How does a small helical protein hold on to a surface where oily and charged side chains lie side by side? That is the problem near the C-terminus of SarZ, a bacterial HTH-type transcriptional regulator. Covering nonpolar groups is generally rewarding, but polar groups that lose their water need new partners.

The target sequence: MNSKKDKFEQLQRFYALWKEGNAMYEDWAKKHGLSSNGVLVLYSLYEAKDNCTQKSISQNWSIPKQTINTILKDFSSNNYIELSTDETDKRNKLIKLTREGKIYAGEIIEALHKRELFAINHMGVDNVTRMNNDTELFINLFRNGYSTENE

The starting minibinder: SDEEDRAELYRAKQGFKQAKADLKDVLENSPGDSAKIERAVLGYKQANEAFIDAASKIRKKEEEREQ

Predicted starting complex, target first:
Amino acid sequence: MNSKKDKFEQLQRFYALWKEGNAMYEDWAKKHGLSSNGVLVLYSLYEAKDNCTQKSISQNWSIPKQTINTILKDFSSNNYIELSTDETDKRNKLIKLTREGKIYAGEIIEALHKRELFAINHMGVDNVTRMNNDTELFINLFRNGYSTENE
Amino acid sequence: SDEEDRAELYRAKQGFKQAKADLKDVLENSPGDSAKIERAVLGYKQANEAFIDAASKIRKKEEEREQ
């Protein structure tokens, strides 16, 4: 029995699934004329219900502000968003969807949610909970072992 | 009863929160102690299953009442 071979096999499977998951979302975004980051910005605007800032999007998704600015300029040119200045910090743009933007974002984001919820519903909430908690466990174990050796 | 099931869920949720805290404590204070880490990981997984089971029990009873 070779448990080291089994561990490497599962690690390679983990890498493959991570790549496939990223490609899955990239392919979906491409079908809608968007980049993956474009979908994340659109998702943030749709969920925030007129209470969204460029800073919050950048921080929540770790997307560079310049990339977000390019995406917002494109959405603005299509009349999907309105920009305003935060009176307390003029560099922090307040962003809200126009009526046209809500329709556009709604069609795209609700279709994405429907696909995701199909998978979640058929996996079952207990299995999804295990998956999420095991993912959290892996992340915690990785971060501690890595930082301990270099601190 | 429903009160007993909710109390069990509450205790299982608190047990899982404690298991998460214990794991973090071991990783921060005993990162080279494989045996402690293994016990904390086992505790995390056992508490997670207890929480899932308690939540599932309530969910299944609610589904049965809806016919």

Every structure and every verdict on binding here is computed, not measured. The binder has 67 residues, so all higher residue numbers belong to the target.

## Trial 1: Ser56

Q: What does valine in place of Ser56, on the binder's second helix, do to the starting design?

A: Predicted affinity decreases. Neither version settles reliably on the target, so contacts cannot explain why, though valine's branched side chain generally suits helices poorly. Serine stays.

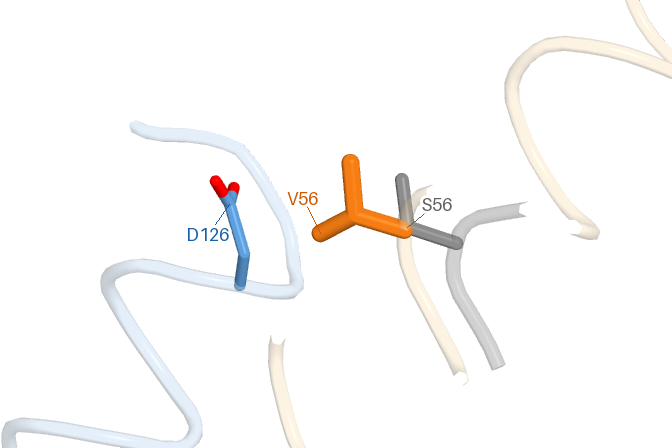
Valine (orange) in place of Ser56 (gray), with target Asp126 (blue). The close-ups each come from a single predicted structure, whose polar contacts are dashed; the discussion ignores those that don't recur across predictions.

## Trial 2: Leu27

Q: How about tyrosine in place of Leu27, on the first helix?

A: Predicted affinity is essentially unchanged. The binder's placement remains uncertain with the larger, aromatic side chain, leaving no contacts to compare. The starting design stands.

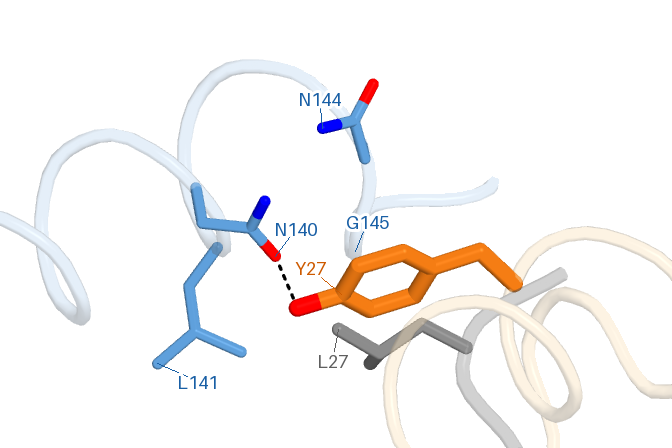
Tyrosine in place of Leu27, with target Asn140, Leu141, Asn144 and Gly145.

## Trial 3: Asn48

Q: What follows from alanine in place of Asn48, on the second helix?

A: The calculation favors it, and the binder now takes a definite position. Ala48 only grazes target Asn133, so the benefit may come from steadying the helix or removing an awkward polar group. This becomes the best design so far.

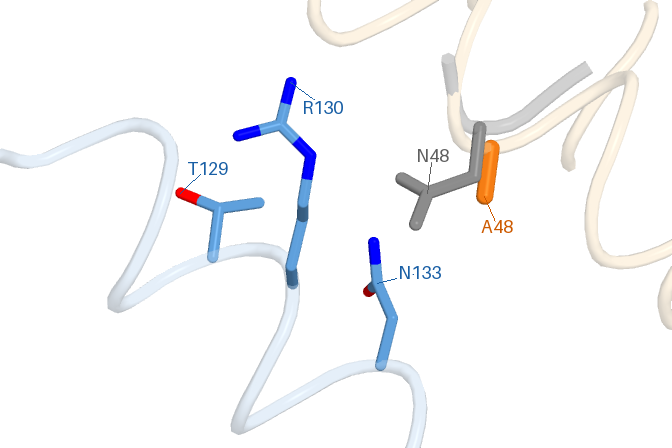
Alanine in place of Asn48, with target Thr129, Arg130 and Asn133.

## Trial 4: Glu28

Q: Does glutamine in place of Glu28, on the first helix, matter?

A: The variant is predicted to bind about as tightly. Glutamate merely brushes target Asn144 and glutamine finds no lasting partner, so this charge seems to contribute little. The swap is not kept.

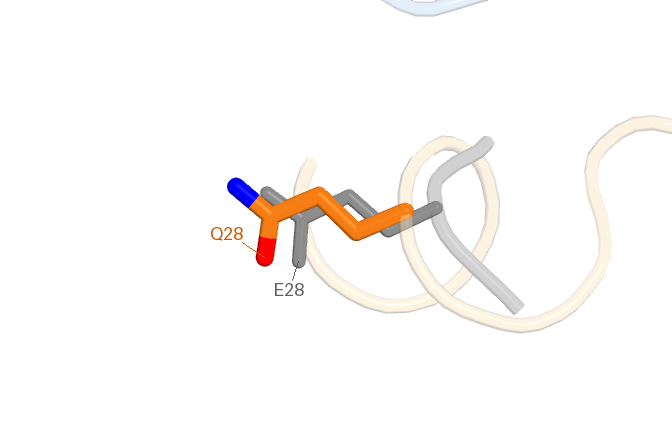
Glutamine in place of Glu28, with no target residue near enough to draw.

## Trial 5: Lys20

Q: What happens with arginine in place of Lys20, on the first helix?

A: Predicted affinity increases, and Arg20 is carried forward. Both residues form a salt bridge with target Glu136, but arginine's broad guanidinium group may meet the carboxylate better. Changes elsewhere could also count: binder Leu27 gains packing against Asn140, while Phe16 loses its packing against Asn133 and Lys45 its salt bridge to Asp134.

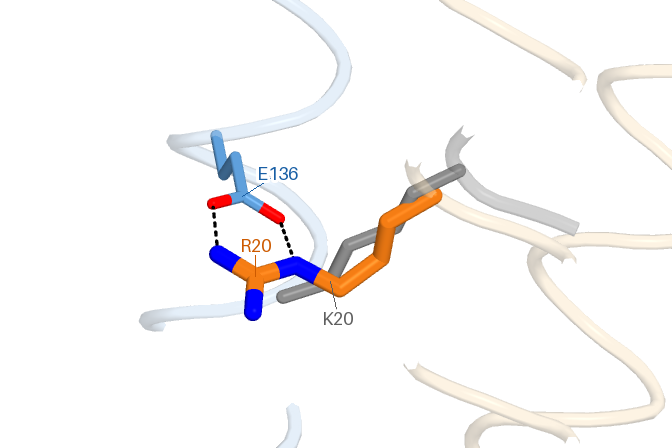
Arginine in place of Lys20, with target Glu136.

## Trial 6: Ile52

Q: And lysine in place of Ile52, on the second helix?

A: It is predicted to bind far more weakly. Isoleucine rests against target Asp126, Thr129 and Arg130, whereas with lysine the binder has no dependable placement. Those polar neighbors probably offer their carbon portions for packing, and Arg130 may repel the new charge. Isoleucine stays.

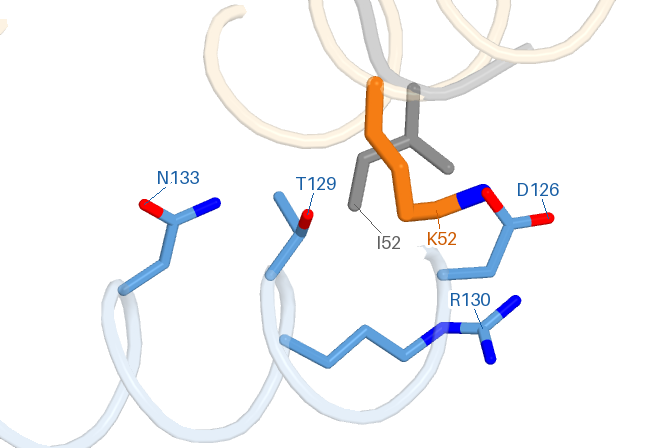
Lysine in place of Ile52, with target Asp126, Thr129, Arg130 and Asn133.

## Trial 7: Lys45

Q: How does the design fare with leucine in place of Lys45, on the second helix?

A: It outperforms the best design so far in silico and replaces it. Either side chain lies against target Leu137, but leucine presumably covers that oily surface without the cost of bringing a charge along. Binder Leu23 now reaches Leu137 too.

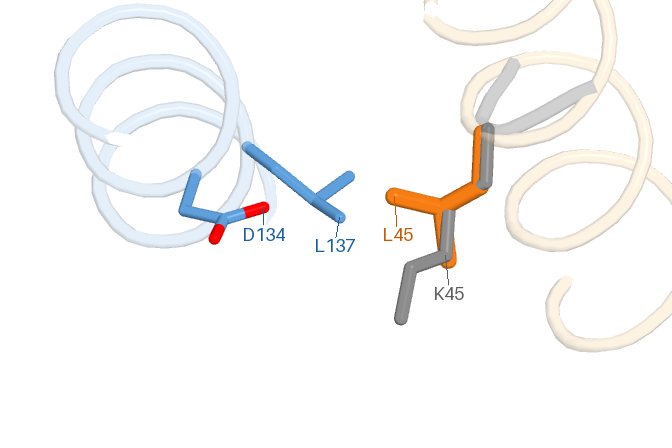
Leucine in place of Lys45, with target Asp134 and Leu137.

## Trial 8: Tyr44

Q: What comes of phenylalanine in place of Tyr44, on the second helix?

A: Predicted affinity decreases. The ring still meets target Asn133 and Leu137, but the hydrogen bonds to Glu136 and the Asn133 backbone vanish, and binder Leu23 slips off Leu137. The hydroxyl apparently earns its place, and tyrosine remains.

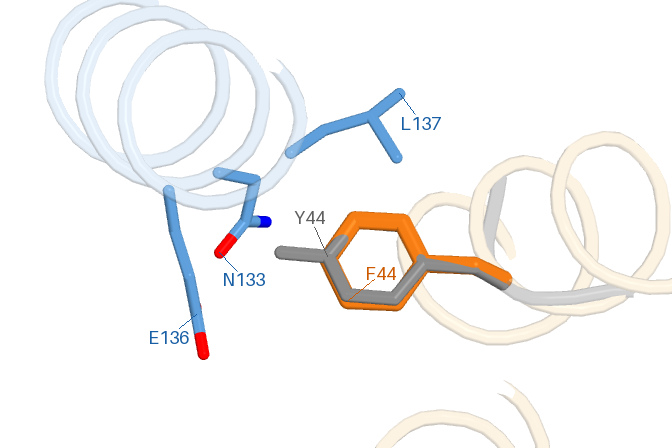
Phenylalanine in place of Tyr44, with target Asn133, Glu136 and Leu137.

## Trial 9: Ile52 again

Q: What about tyrosine in place of Ile52?

A: The calculation strongly disfavors it. Isoleucine's fit against target Asp126, Thr129 and Arg130 gives way to an uncertain complex. Since neutral tyrosine and charged lysine both do badly, size and shape likely matter here beyond charge alone. Ile52 is retained.

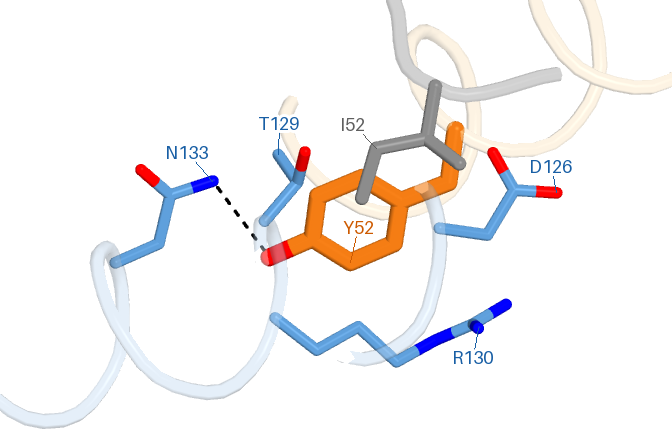
Tyrosine in place of Ile52, with target Asp126, Thr129, Arg130 and Asn133.

## Trial 10: Arg59

Q: What is the effect of histidine in place of Arg59, late in the second helix?

A: Predicted affinity decreases sharply. Arginine lies along target Val125 and forms a salt bridge with Asp126. Histidine keeps no stable contact, probably because it is shorter and mostly uncharged, and binder Leu23 also loses Leu137. The swap is dropped.

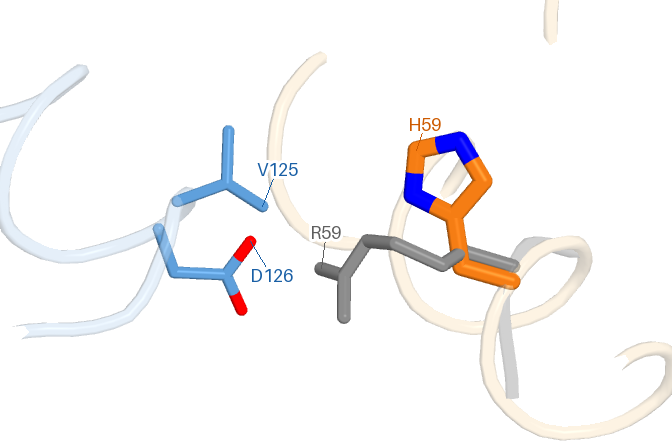
Histidine in place of Arg59, with target Val125 and Asp126.

## Trial 11: Gly32

Q: In the loop between the binder's helices, what does tyrosine in place of Gly32 do?

A: This variant underperforms in silico. Glycine's backbone hydrogen-bonds to that of target Gly145, while tyrosine only skims Ser147 and Thr148. Binder Leu27 and Ile37 also come away from Gly145, and Leu23 from Leu137. Glycine, which stays, may permit a turn or close approach that tyrosine cannot.

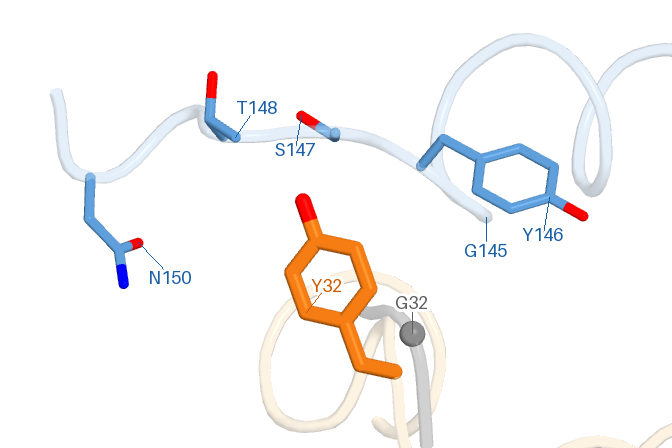
Tyrosine in place of Gly32, with target Gly145, Tyr146, Ser147 and Thr148.

## Trial 12: Glu49

Q: How does proline in place of Glu49, on the second helix, turn out?

A: The design is predicted to bind much more weakly. Glutamate forms a salt bridge with target Arg130, and with proline no convincing complex emerges. Proline removes the charge and probably distorts the helix, effects this trial cannot separate. Glu49 remains.

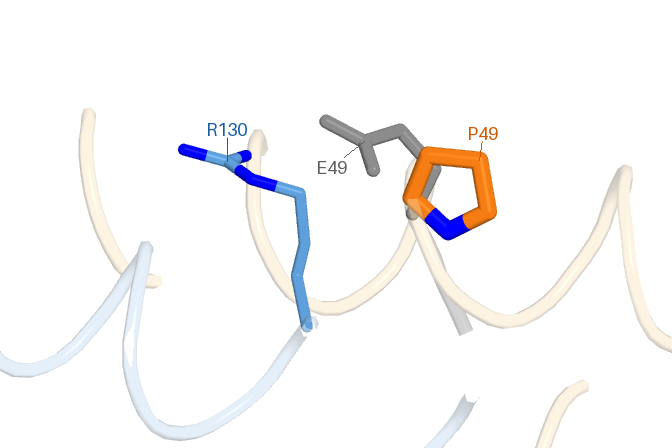
Proline in place of Glu49, with target Arg130.

## Trial 13: Phe16

Q: What should we expect from tryptophan in place of Phe16, on the first helix?

A: It underperforms by a wide margin in silico. In the best design so far, phenylalanine is back against target Asn133, which tryptophan hardly contacts. The larger ring may fit poorly, but so modest a contact change does not fully explain the drop. Phenylalanine is kept.

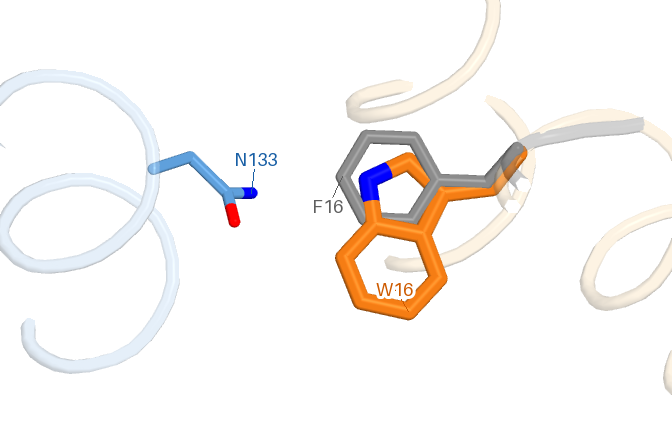
Tryptophan in place of Phe16, with target Asn133.

## Trial 14: Leu27 again

Q: And aspartate in place of Leu27?

A: Predicted affinity decreases steeply. Leucine nestles among target Asn140, Leu141, Asn144 and Gly145, while the aspartate variant cannot be placed reliably. Burying a short, charged side chain there is probably costly. Tyrosine's neutral result is consistent with that, though it came in a design with no settled position. Leucine stays.

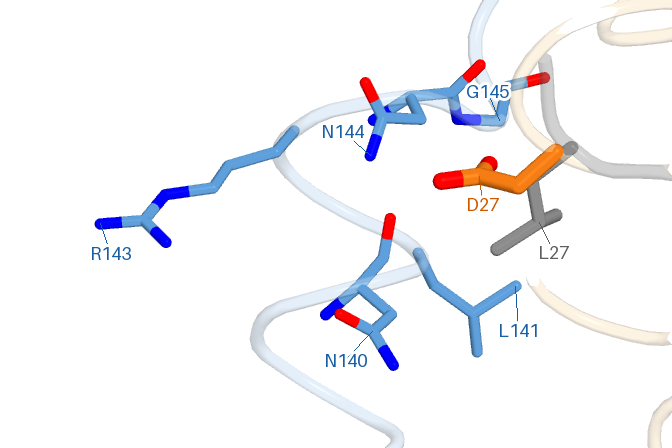
Aspartate in place of Leu27, overlaid on the earlier design's pose, with target Asn140, Leu141, Asn144 and Gly145.

## Trial 15: Leu23

Q: What does phenylalanine in place of Leu23, on the first helix, bring?

A: The design is predicted to bind more tightly, and Phe23 is carried forward. Leucine touches only target Leu137, whereas the ring spans Leu137, Asn140 and Leu141, likely burying more nonpolar surface. Binder Lys24 also gains a salt bridge to Glu136, although Val41 loses contact with Leu137.

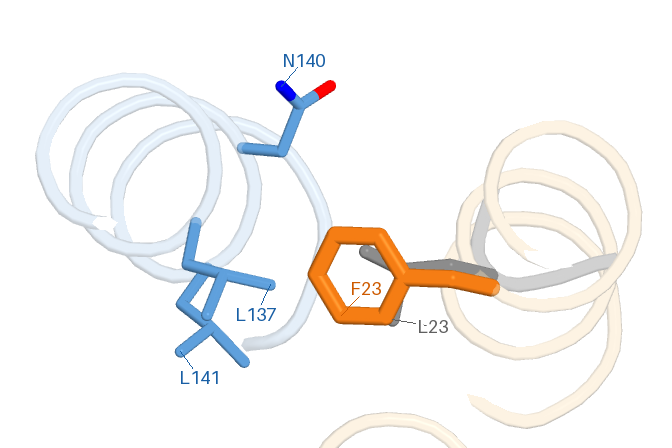
Phenylalanine in place of Leu23, with target Leu137, Asn140 and Leu141.

## Trial 16: Pro31

Q: What happens with isoleucine in place of Pro31, in the loop?

A: The swap is heavily disfavored by the calculation and is set aside. Proline lightly touches target Asn144 through Ser147, while isoleucine presses against Ser147 alone. These contacts explain little, and proline may instead serve to hold the loop's shape.

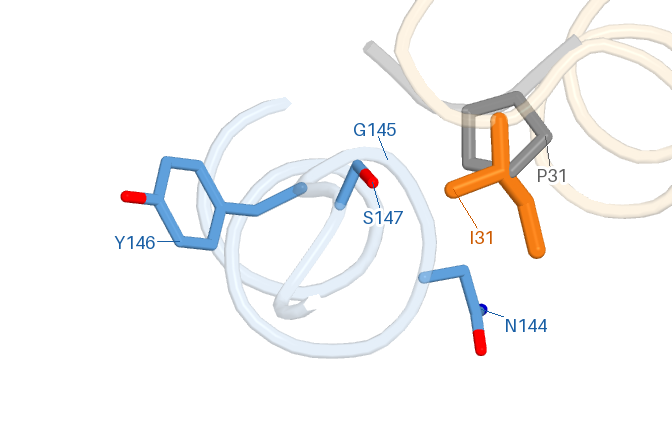
Isoleucine in place of Pro31, with target Asn144, Gly145, Tyr146 and Ser147.

## The resulting design

The best design overall carries Arg20, Phe23, Leu45 and Ala48. It is predicted to bind far more tightly than the start, with a confidently modelled interface.

Its sequence: SDEEDRAELYRAKQGFKQARADFKDVLENSPGDSAKIERAVLGYLQAAEAFIDAASKIRKKEEEREQ

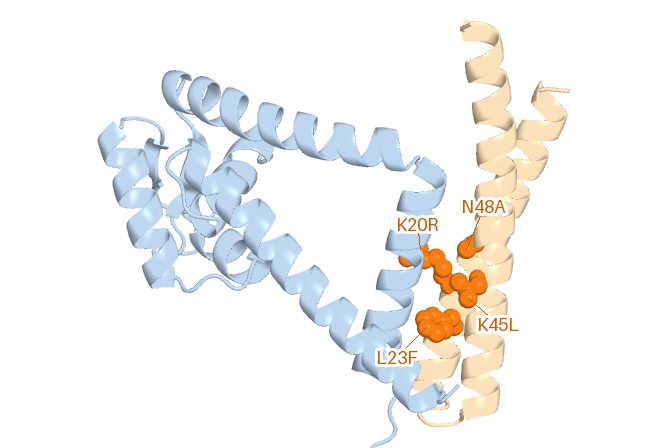
The final complex, with the target pale blue, the binder pale orange and side chains that differ from the start as orange spheres.

So what does SarZ want from a binder? The predictions favor nonpolar cover for target Leu137 and Leu141, supplied by binder Phe23, Leu27 and Leu45, with Tyr44 adding both a ring and a hydrogen-bonding hydroxyl. Along the second helix, they favor a small residue at 48 and a compact, nonpolar one at 52.

Around this center, the modelled interface pairs opposite charges: binder Arg20 and Lys24 with target Glu136, Glu49 with Arg130, and Arg59 with Asp126, which also accepts a hydrogen bond from Ser56. In the loop, the calculation prefers Pro31 and Gly32, with the backbone meeting target Gly145.

The predictions argue against aspartate at 27, lysine or tyrosine at 52, extra bulk at 16 or in the loop, proline within the second helix, and giving up either the hydroxyl at 44 or the long, positive side chain at 59.